Antibody Fv variants against a Micromonospora polyketide cyclase/dehydrase/lipid transport protein

The starting design is an antibody Fv that sits across a loop and neighbouring helices of a polyketide cyclase/dehydrase/lipid transport protein from Micromonospora. All structures and binding effects described here are computed, not measured.

Target sequence: MEVRGRWWNGSWGRMARRDIWLLSDGRLWKVRGRHGGDGGLQVSYDFTDEGSARKMVDRMMKTSAGTWRDLTEAVQQEANRRRAH

Starting design: VH: EVQLLESGGGLVQPGGSLRLSCAASGFDIRYGIVSWVRQAPGKGLEWVSSIVGKKGITYYADSVKGRFTISRDNSKNTLYLQMNSLRAEDTAVYYCARIPINEEEIEMAFSVWGQGTTVTVSS VL: QAVLTQPASLSASPGASASLTCTLRSGLNVGRYDIYWYQQKPGSPPQYLLRYFSDSDKQQGSGVPSRFSGSKDASANAGILLISGLQSEDEADYYCMIAGDDDFVFGGGTKLTVL

Computed backbone of the complex, before any changes:
Amino acid sequence: MEVRGRWWNGSWGRMARRDIWLLSDGRLWKVRGRHGGDGGLQVSYDFTDEGSARKMVDRMMKTSAGTWRDLTEAVQQEANRRRAH
Amino acid sequence: EVQLLESGGGLVQPGGSLRLSCAASGFDIRYGIVSWVRQAPGKGLEWVSSIVGKKGITYYADSVKGRFTISRDNSKNTLYLQMNSLRAEDTAVYYCARIPINEEEIEMAFSVWGQGTTVTVSS
Amino acid sequence: QAVLTQPASLSASPGASASLTCTLRSGLNVGRYDIYWYQQKPGSPPQYLLRYFSDSDKQQGSGVPSRFSGSKDASANAGILLISGLQSEDEADYYCMIAGDDDFVFGGGTKLTVL
């Protein structure tokens, strides 16, 4: 699955840090949320359409503290840079 | 490869101003977390300021809030630090440093550093 | 009191191990923080070595030899950088760092001498 969206709540510290991914292979859409770093609590929701998945992303951001940053372009730009090398 | 090159250091009197530059190559400065970290002579490292993401959200250490401004010129792929109301304790080597962003994780580690530029605040 | 405290200096012999500590201030819990480590040689910028949160959640910096490793001592409220098989080129200053919610804090650094 490819990353179609990536968000971070702007907290650098592990305990307050929250991350959201929007993933898709074109048919299945997955929203993944994580509290803290790699070992943190993860949740995942599956959807059959992009609109429903993006509504879940919006809900998760609205129910969480912090000012959410959209990192989608940064992640895609870094992935493109790595492939070029 | 990813590289950072600082410039603009020099001798300045207390109360003066100076602008540092950090020319970036090998990545787009809009993407990632780009920062200033300083080191006073014979002392340790101190984080100063960061600018994050395409929208350019800024962060400052308490010691520089209200005196220093981090910014960038995306067309020149260059980071800046405007330093006003300089004090003797601002004397340091100023490093530009980067925290990359990837698909899986943001490692909050300064993994790329410039060579530094020296600022001396003295009468 | 300082947020992160490191001993100012440490000496160890070639081939031995050095254990560098980074003690968090009272009121902070080392178990809640990623501990980042940097090496700095004279006249050069720092270099990122590694991050340690737990044995299952850690990262080695690019090109950093496996003889550098991290751990924590919860009873001492400290992060630890272990350097095994010491070589003369390991003589350097070593800094720990933590990320707060919106800042970064470095320790004062430890000068490691390899004699």

Binder residues carry the prefix H: (heavy chain) or L: (light chain), target residues have none, and numbering is sequential along each chain. Both chains surround the target's loop residue W12. The light chain meets R14 and M15, while the heavy-chain loops cover W8, the basic pair R17 and R34, and much of the stretch from R69 to A79. Each mutant is built on and compared with the reference, the best design so far.

1. H:Y31W leaves the modelled interaction about the same. In CDR-H1, tryptophan lies against E73, A74 and Q77 as tyrosine does, but lacks its hydrogen bond to E73. This helix surface appears to accept either ring. The starting design remains the reference.

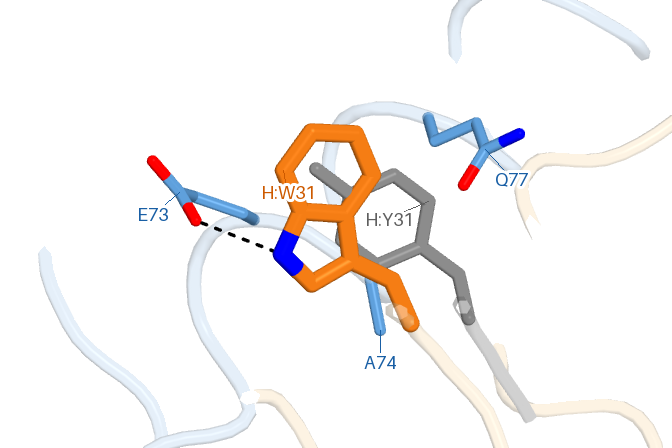
H:Y31W beside E73, A74 and Q77, with the old side chain in gray, the new one in orange and target residues in blue. Here and below, any dashes link polar atoms that lie close in one sampled model; the text follows the consensus of the predictions, so the two can differ.

2. With H:K55G/H:I101V, the modelled interaction gets much stronger, and this mutant becomes the reference. Neither residue at H:55 in CDR-H2 makes steady target contact, and the smaller valine in CDR-H3 keeps isoleucine's contacts with L71 and A74. Elsewhere, H:Y31 loses its hydrogen bond to E73. The contacts do not explain the gain, though valine may fit more easily and glycine may relax its loop.

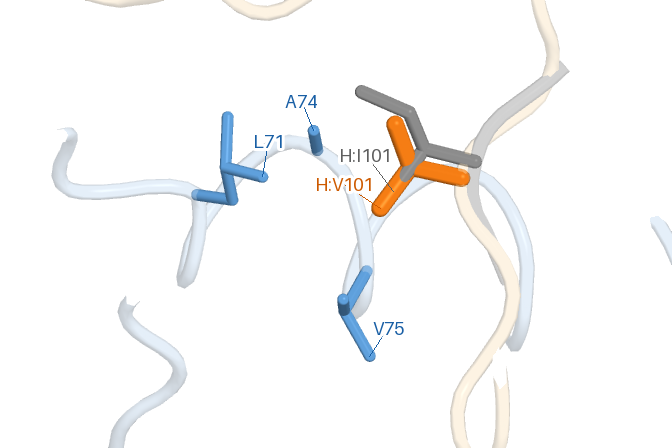
H:I101V with target residues L71, A74 and V75.

3. H:Y31F/H:E103N/H:E105I makes the modelled interaction much weaker. Phenylalanine stays against the helix. In CDR-H3, H:N103 gives up V3 and A79 while adding hydrogen bonds to R6 and W21, and H:I105 rests against D38 in place of salt bridges to R17 and R34. Removing an acid from this basic patch is a plausible cause, although it is not tested alone.

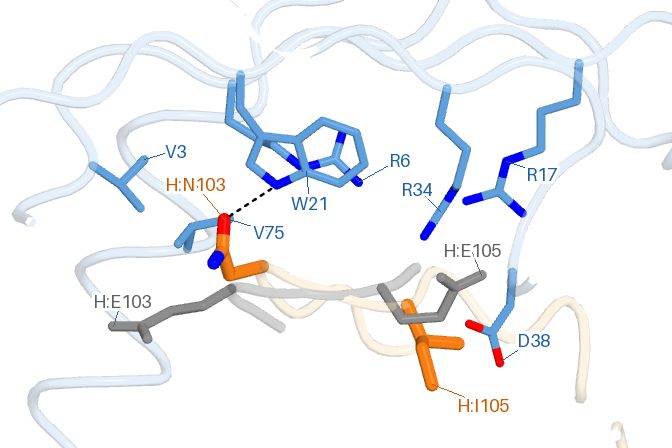
H:E103N/H:E105I among target residues V3, R6, R17, W21, R34, D38 and V75.

4. The modelled interaction gets stronger with H:N102T, which is carried forward. Both side chains only graze V75, E78 and R82. Elsewhere, H:K54 gains a salt bridge to D70 and L:D101 a hydrogen bond to S11, while H:E103 leaves V75 and A79. The benefit may be indirect, with the branched threonine adjusting the shape of CDR-H3.

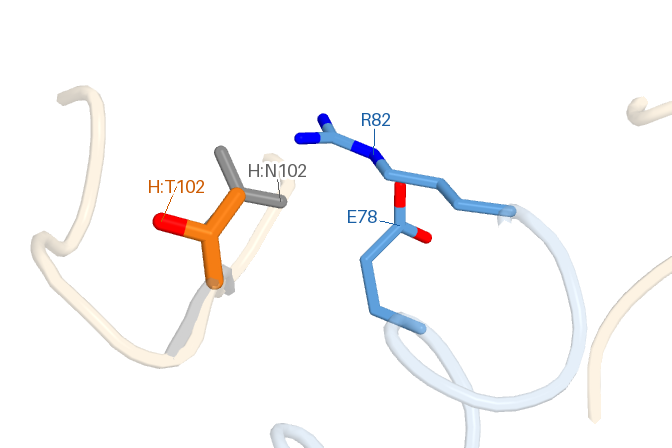
H:N102T near target residues E78 and R82.

5. H:V101L/L:N29S weakens the modelled interaction. Leucine contacts A74 and V75 instead of L71 and A74, and the salt bridge from H:K54 to D70 disappears. Position L:29 in CDR-L1 has no steady contact before or after. The longer leucine may displace the heavy chain, but an indirect effect of the serine cannot be excluded.

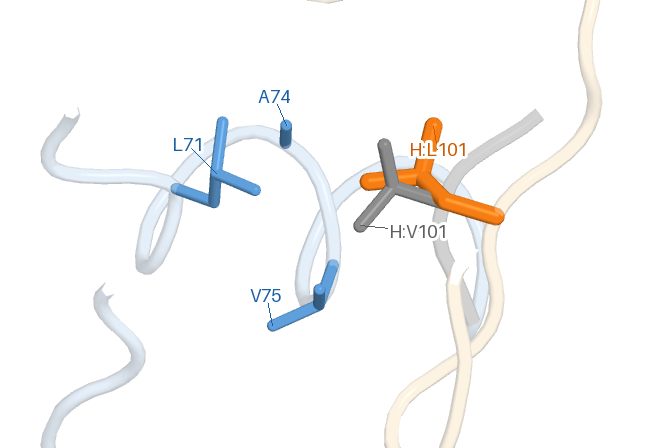
H:V101L beside target residues L71, A74 and V75.

6. L:D34E/L:D57S strengthens the modelled interaction and becomes the reference. The longer glutamate in CDR-L1 keeps the salt bridge to R14 and also reaches R17. In CDR-L2, serine exchanges a salt bridge to R14 for hydrogen bonds to R14 and D38. A neutral hydroxyl may suit a site between opposite charges, though the two contributions are not separated.

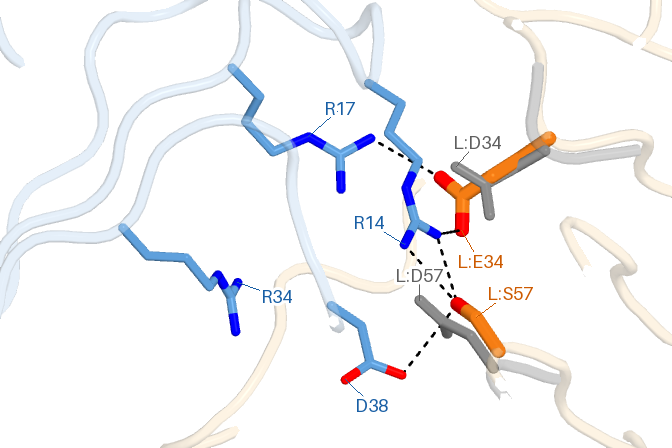
L:D34E/L:D57S with target residues R14, R17, R34 and D38.

7. With H:Y31M/H:I33T, the modelled interaction gets much weaker. Methionine still touches E73 and A74, but threonine only brushes W12, against which isoleucine rests in the reference. H:V52 also loses contact with W12. Thinner nonpolar cover for this tryptophan, loss of the ring at H:31, or both could account for the drop.

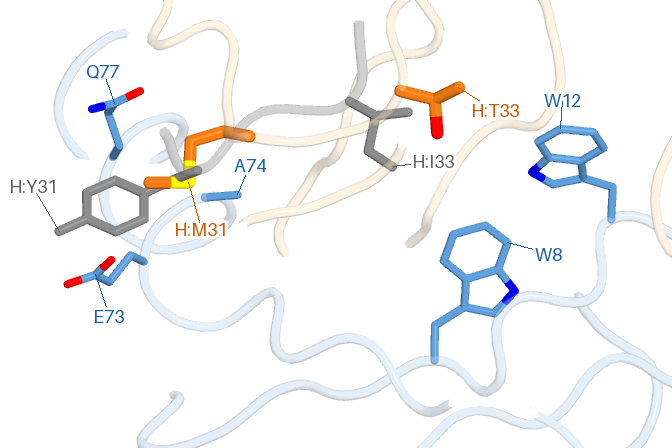
H:Y31M/H:I33T with target residues W8, W12, E73, A74 and Q77.

8. The modelled interaction is essentially unchanged by H:I57D/L:F53D, and the reference stands. Each aspartate keeps its predecessor's arginine contact and adds a salt bridge, H:D57 to R69 and L:D53 to R14. However, L:E34 loses its own bridge to R14. Competition for that arginine and the cost of stripping water from new charges may cancel any gain.

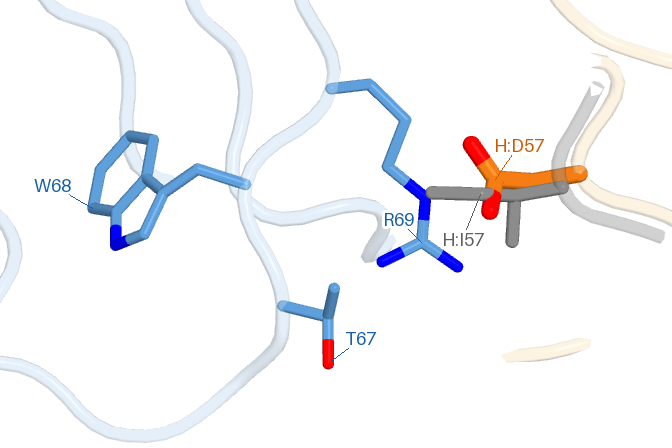
H:I57D beside target residues T67, W68 and R69.

9. H:Y31W/H:Y59F gives a weaker modelled interaction. Tryptophan adds contact with Q77. Phenylalanine in CDR-H2 touches W12 and R69 but cannot make tyrosine's hydrogen bonds to R69 and the G10 backbone. Because H:Y31W alone is neutral in mutant 1, the missing H:Y59 hydroxyl is the likelier cause, although the backgrounds differ.

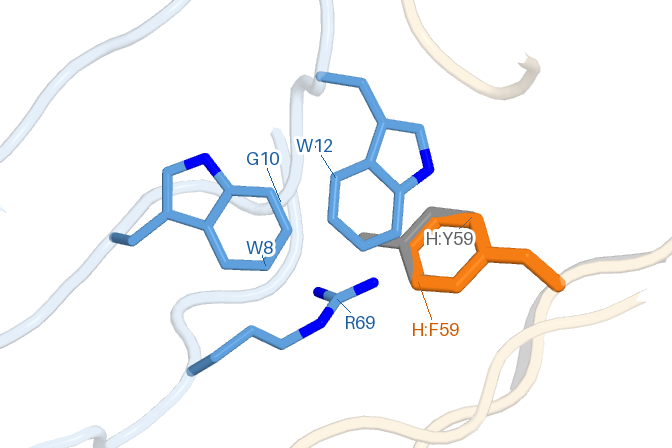
H:Y59F among target residues W8, G10, W12 and R69.

10. The modelled interaction gets weaker with H:I99Q/H:V101L. The polar glutamine in CDR-H3 largely gives up isoleucine's contact with W12, and leucine again shifts from L71 toward V75. Either change could be costly, and a restored hydrogen bond from H:Y31 to E73 apparently does not compensate.

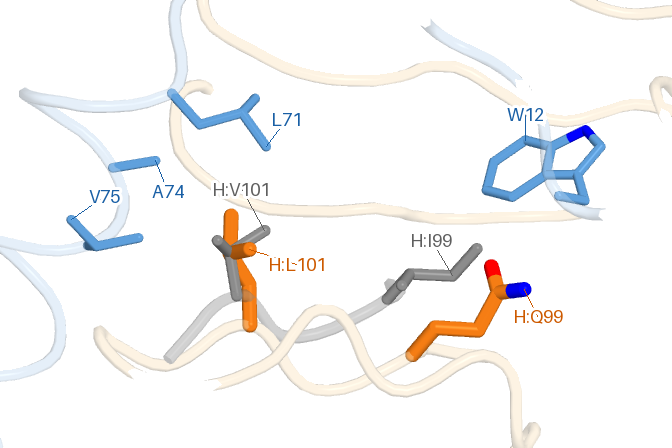
H:I99Q/H:V101L with target residues W12, L71, A74 and V75.

11. H:V101I, a return to the starting residue, weakens the modelled interaction. Isoleucine here touches L71 but not A74, while H:V52 loses R69 and H:K54 loses its salt bridge to D70. This single substitution isolates a preference for valine. H:K54 also loses D70 in mutant 5, suggesting that extra bulk at H:101 alters how CDR-H2 sits.

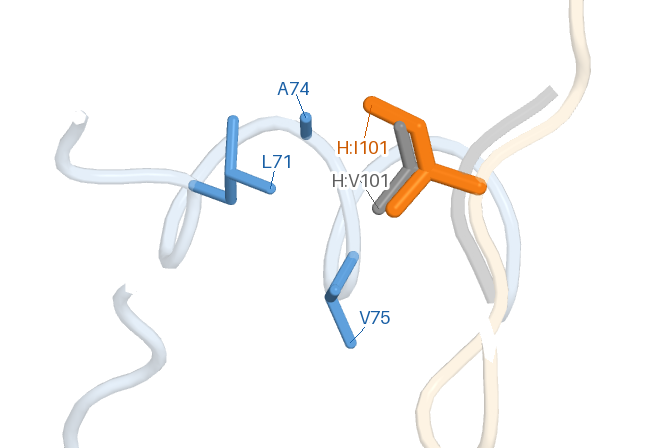
H:V101I beside target residues L71, A74 and V75.

12. With H:I106M/H:M108P/L:E34D, the modelled interaction gets stronger, and all three substitutions enter the reference. In CDR-H3, H:M106 keeps W8, trades L71 for W12 and makes a backbone hydrogen bond to R17. H:P108 keeps W12 but releases W8 and R17, and the restored L:D34 pairs only with R14. A flexible methionine near a loop-stiffening proline may fit the tryptophans better, but no one substitution can be credited.

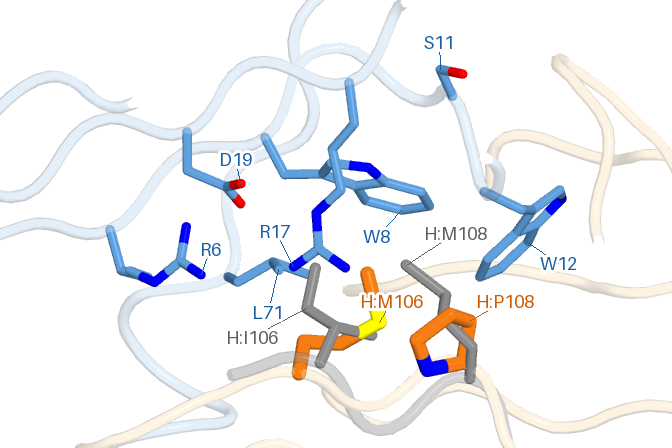
H:I106M/H:M108P with surrounding target residues, including W8, W12, R17 and L71.

13. H:D28I/L:G100T makes no appreciable difference to the modelled interaction and is not retained. Position H:28 in CDR-H1 keeps its hydrogen bond to Q77, and L:100 in CDR-L3 keeps those to W12 and G13. All use the binder's backbone, which probably explains why different side chains are tolerated.

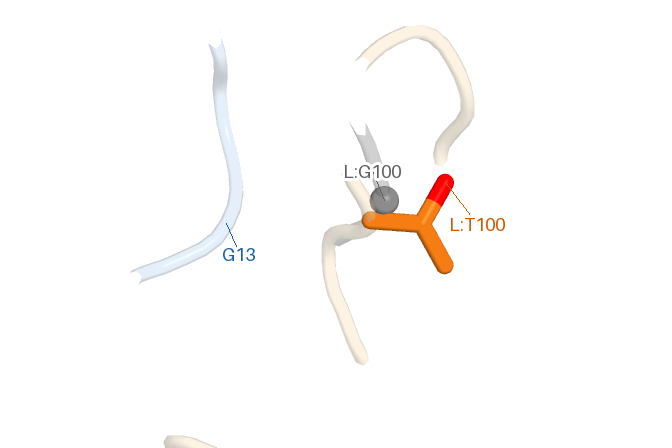
L:G100T beside target residue G13.

14. The modelled interaction gets much weaker with H:S50D/L:D34G. Glycine removes the salt bridge to R14, and aspartate in CDR-H2 loses serine's marginal contact with W12. H:V52 and H:Y59 also come away from W12. The lost ion pair and a new charge near the nonpolar tryptophan site may both contribute.

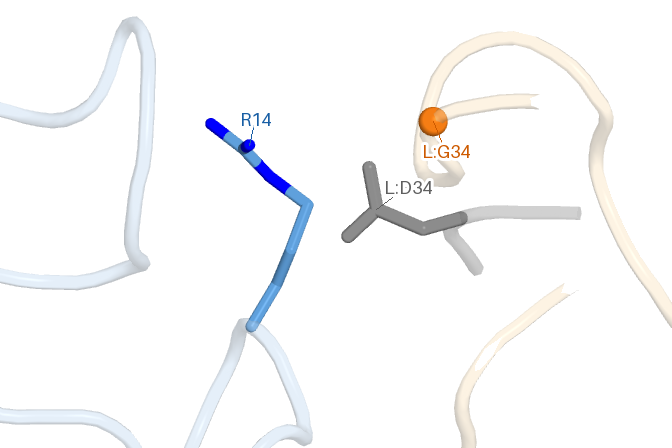
L:D34G beside target residue R14.

15. L:F53S/L:F104Y makes the modelled interaction weaker. Serine scarcely reaches R14, whereas phenylalanine lies against it. Tyrosine in CDR-L3 keeps the contact with W12. Loss of an aromatic face for the arginine is one plausible cause, though the added hydroxyl near W12 may also carry a cost.

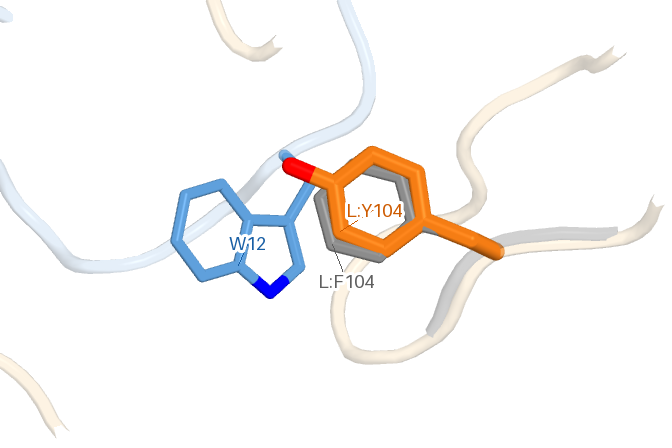
L:F104Y beside target residue W12.

The best design overall is mutant 12, which differs from the start by H:K55G/H:I101V/H:N102T/H:I106M/H:M108P/L:D57S. Its modelled interaction is much stronger than that of the starting design, and its interface is predicted with confidence.

Final design: VH: EVQLLESGGGLVQPGGSLRLSCAASGFDIRYGIVSWVRQAPGKGLEWVSSIVGKGGITYYADSVKGRFTISRDNSKNTLYLQMNSLRAEDTAVYYCARIPVTEEEMEPAFSVWGQGTTVTVSS VL: QAVLTQPASLSASPGASASLTCTLRSGLNVGRYDIYWYQQKPGSPPQYLLRYFSDSSKQQGSGVPSRFSGSKDASANAGILLISGLQSEDEADYYCMIAGDDDFVFGGGTKLTVL

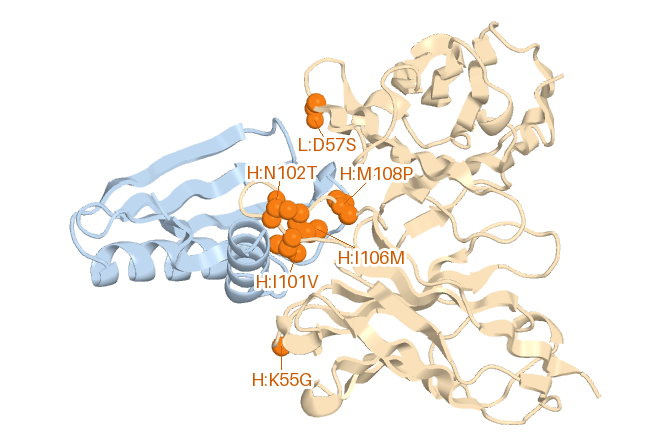
The whole final complex, with the target in pale blue, the binder in pale orange and side chains that differ from the start as orange spheres.

The predictions favor a binder that encloses W8 and W12 in largely nonpolar side chains, supplied here by H:I33, H:V52, H:Y59, H:I99, H:M106, H:P108 and L:F104. Tyrosine at H:59 also provides hydrogen bonds to G10 and R69. The clearest preferences, each supported by a single substitution, are valine over isoleucine at H:101, against L71 and A74, and threonine over asparagine at H:102. Either tyrosine or tryptophan suits H:31.

Around this core, the favored designs place acids at H:105 and L:34 to meet R17, R34 and R14, with phenylalanine at L:53 against R14, serine at L:57 between R14 and D38, and lysine at H:54 facing D70 and E73. Additional salt bridges do not necessarily improve predicted binding. On evidence drawn mostly from combined substitutions, the changes to avoid are extra bulk at H:101, new polar or charged groups around W12, loss of the H:Y59 hydroxyl, and removal of the acids at H:105 and L:34.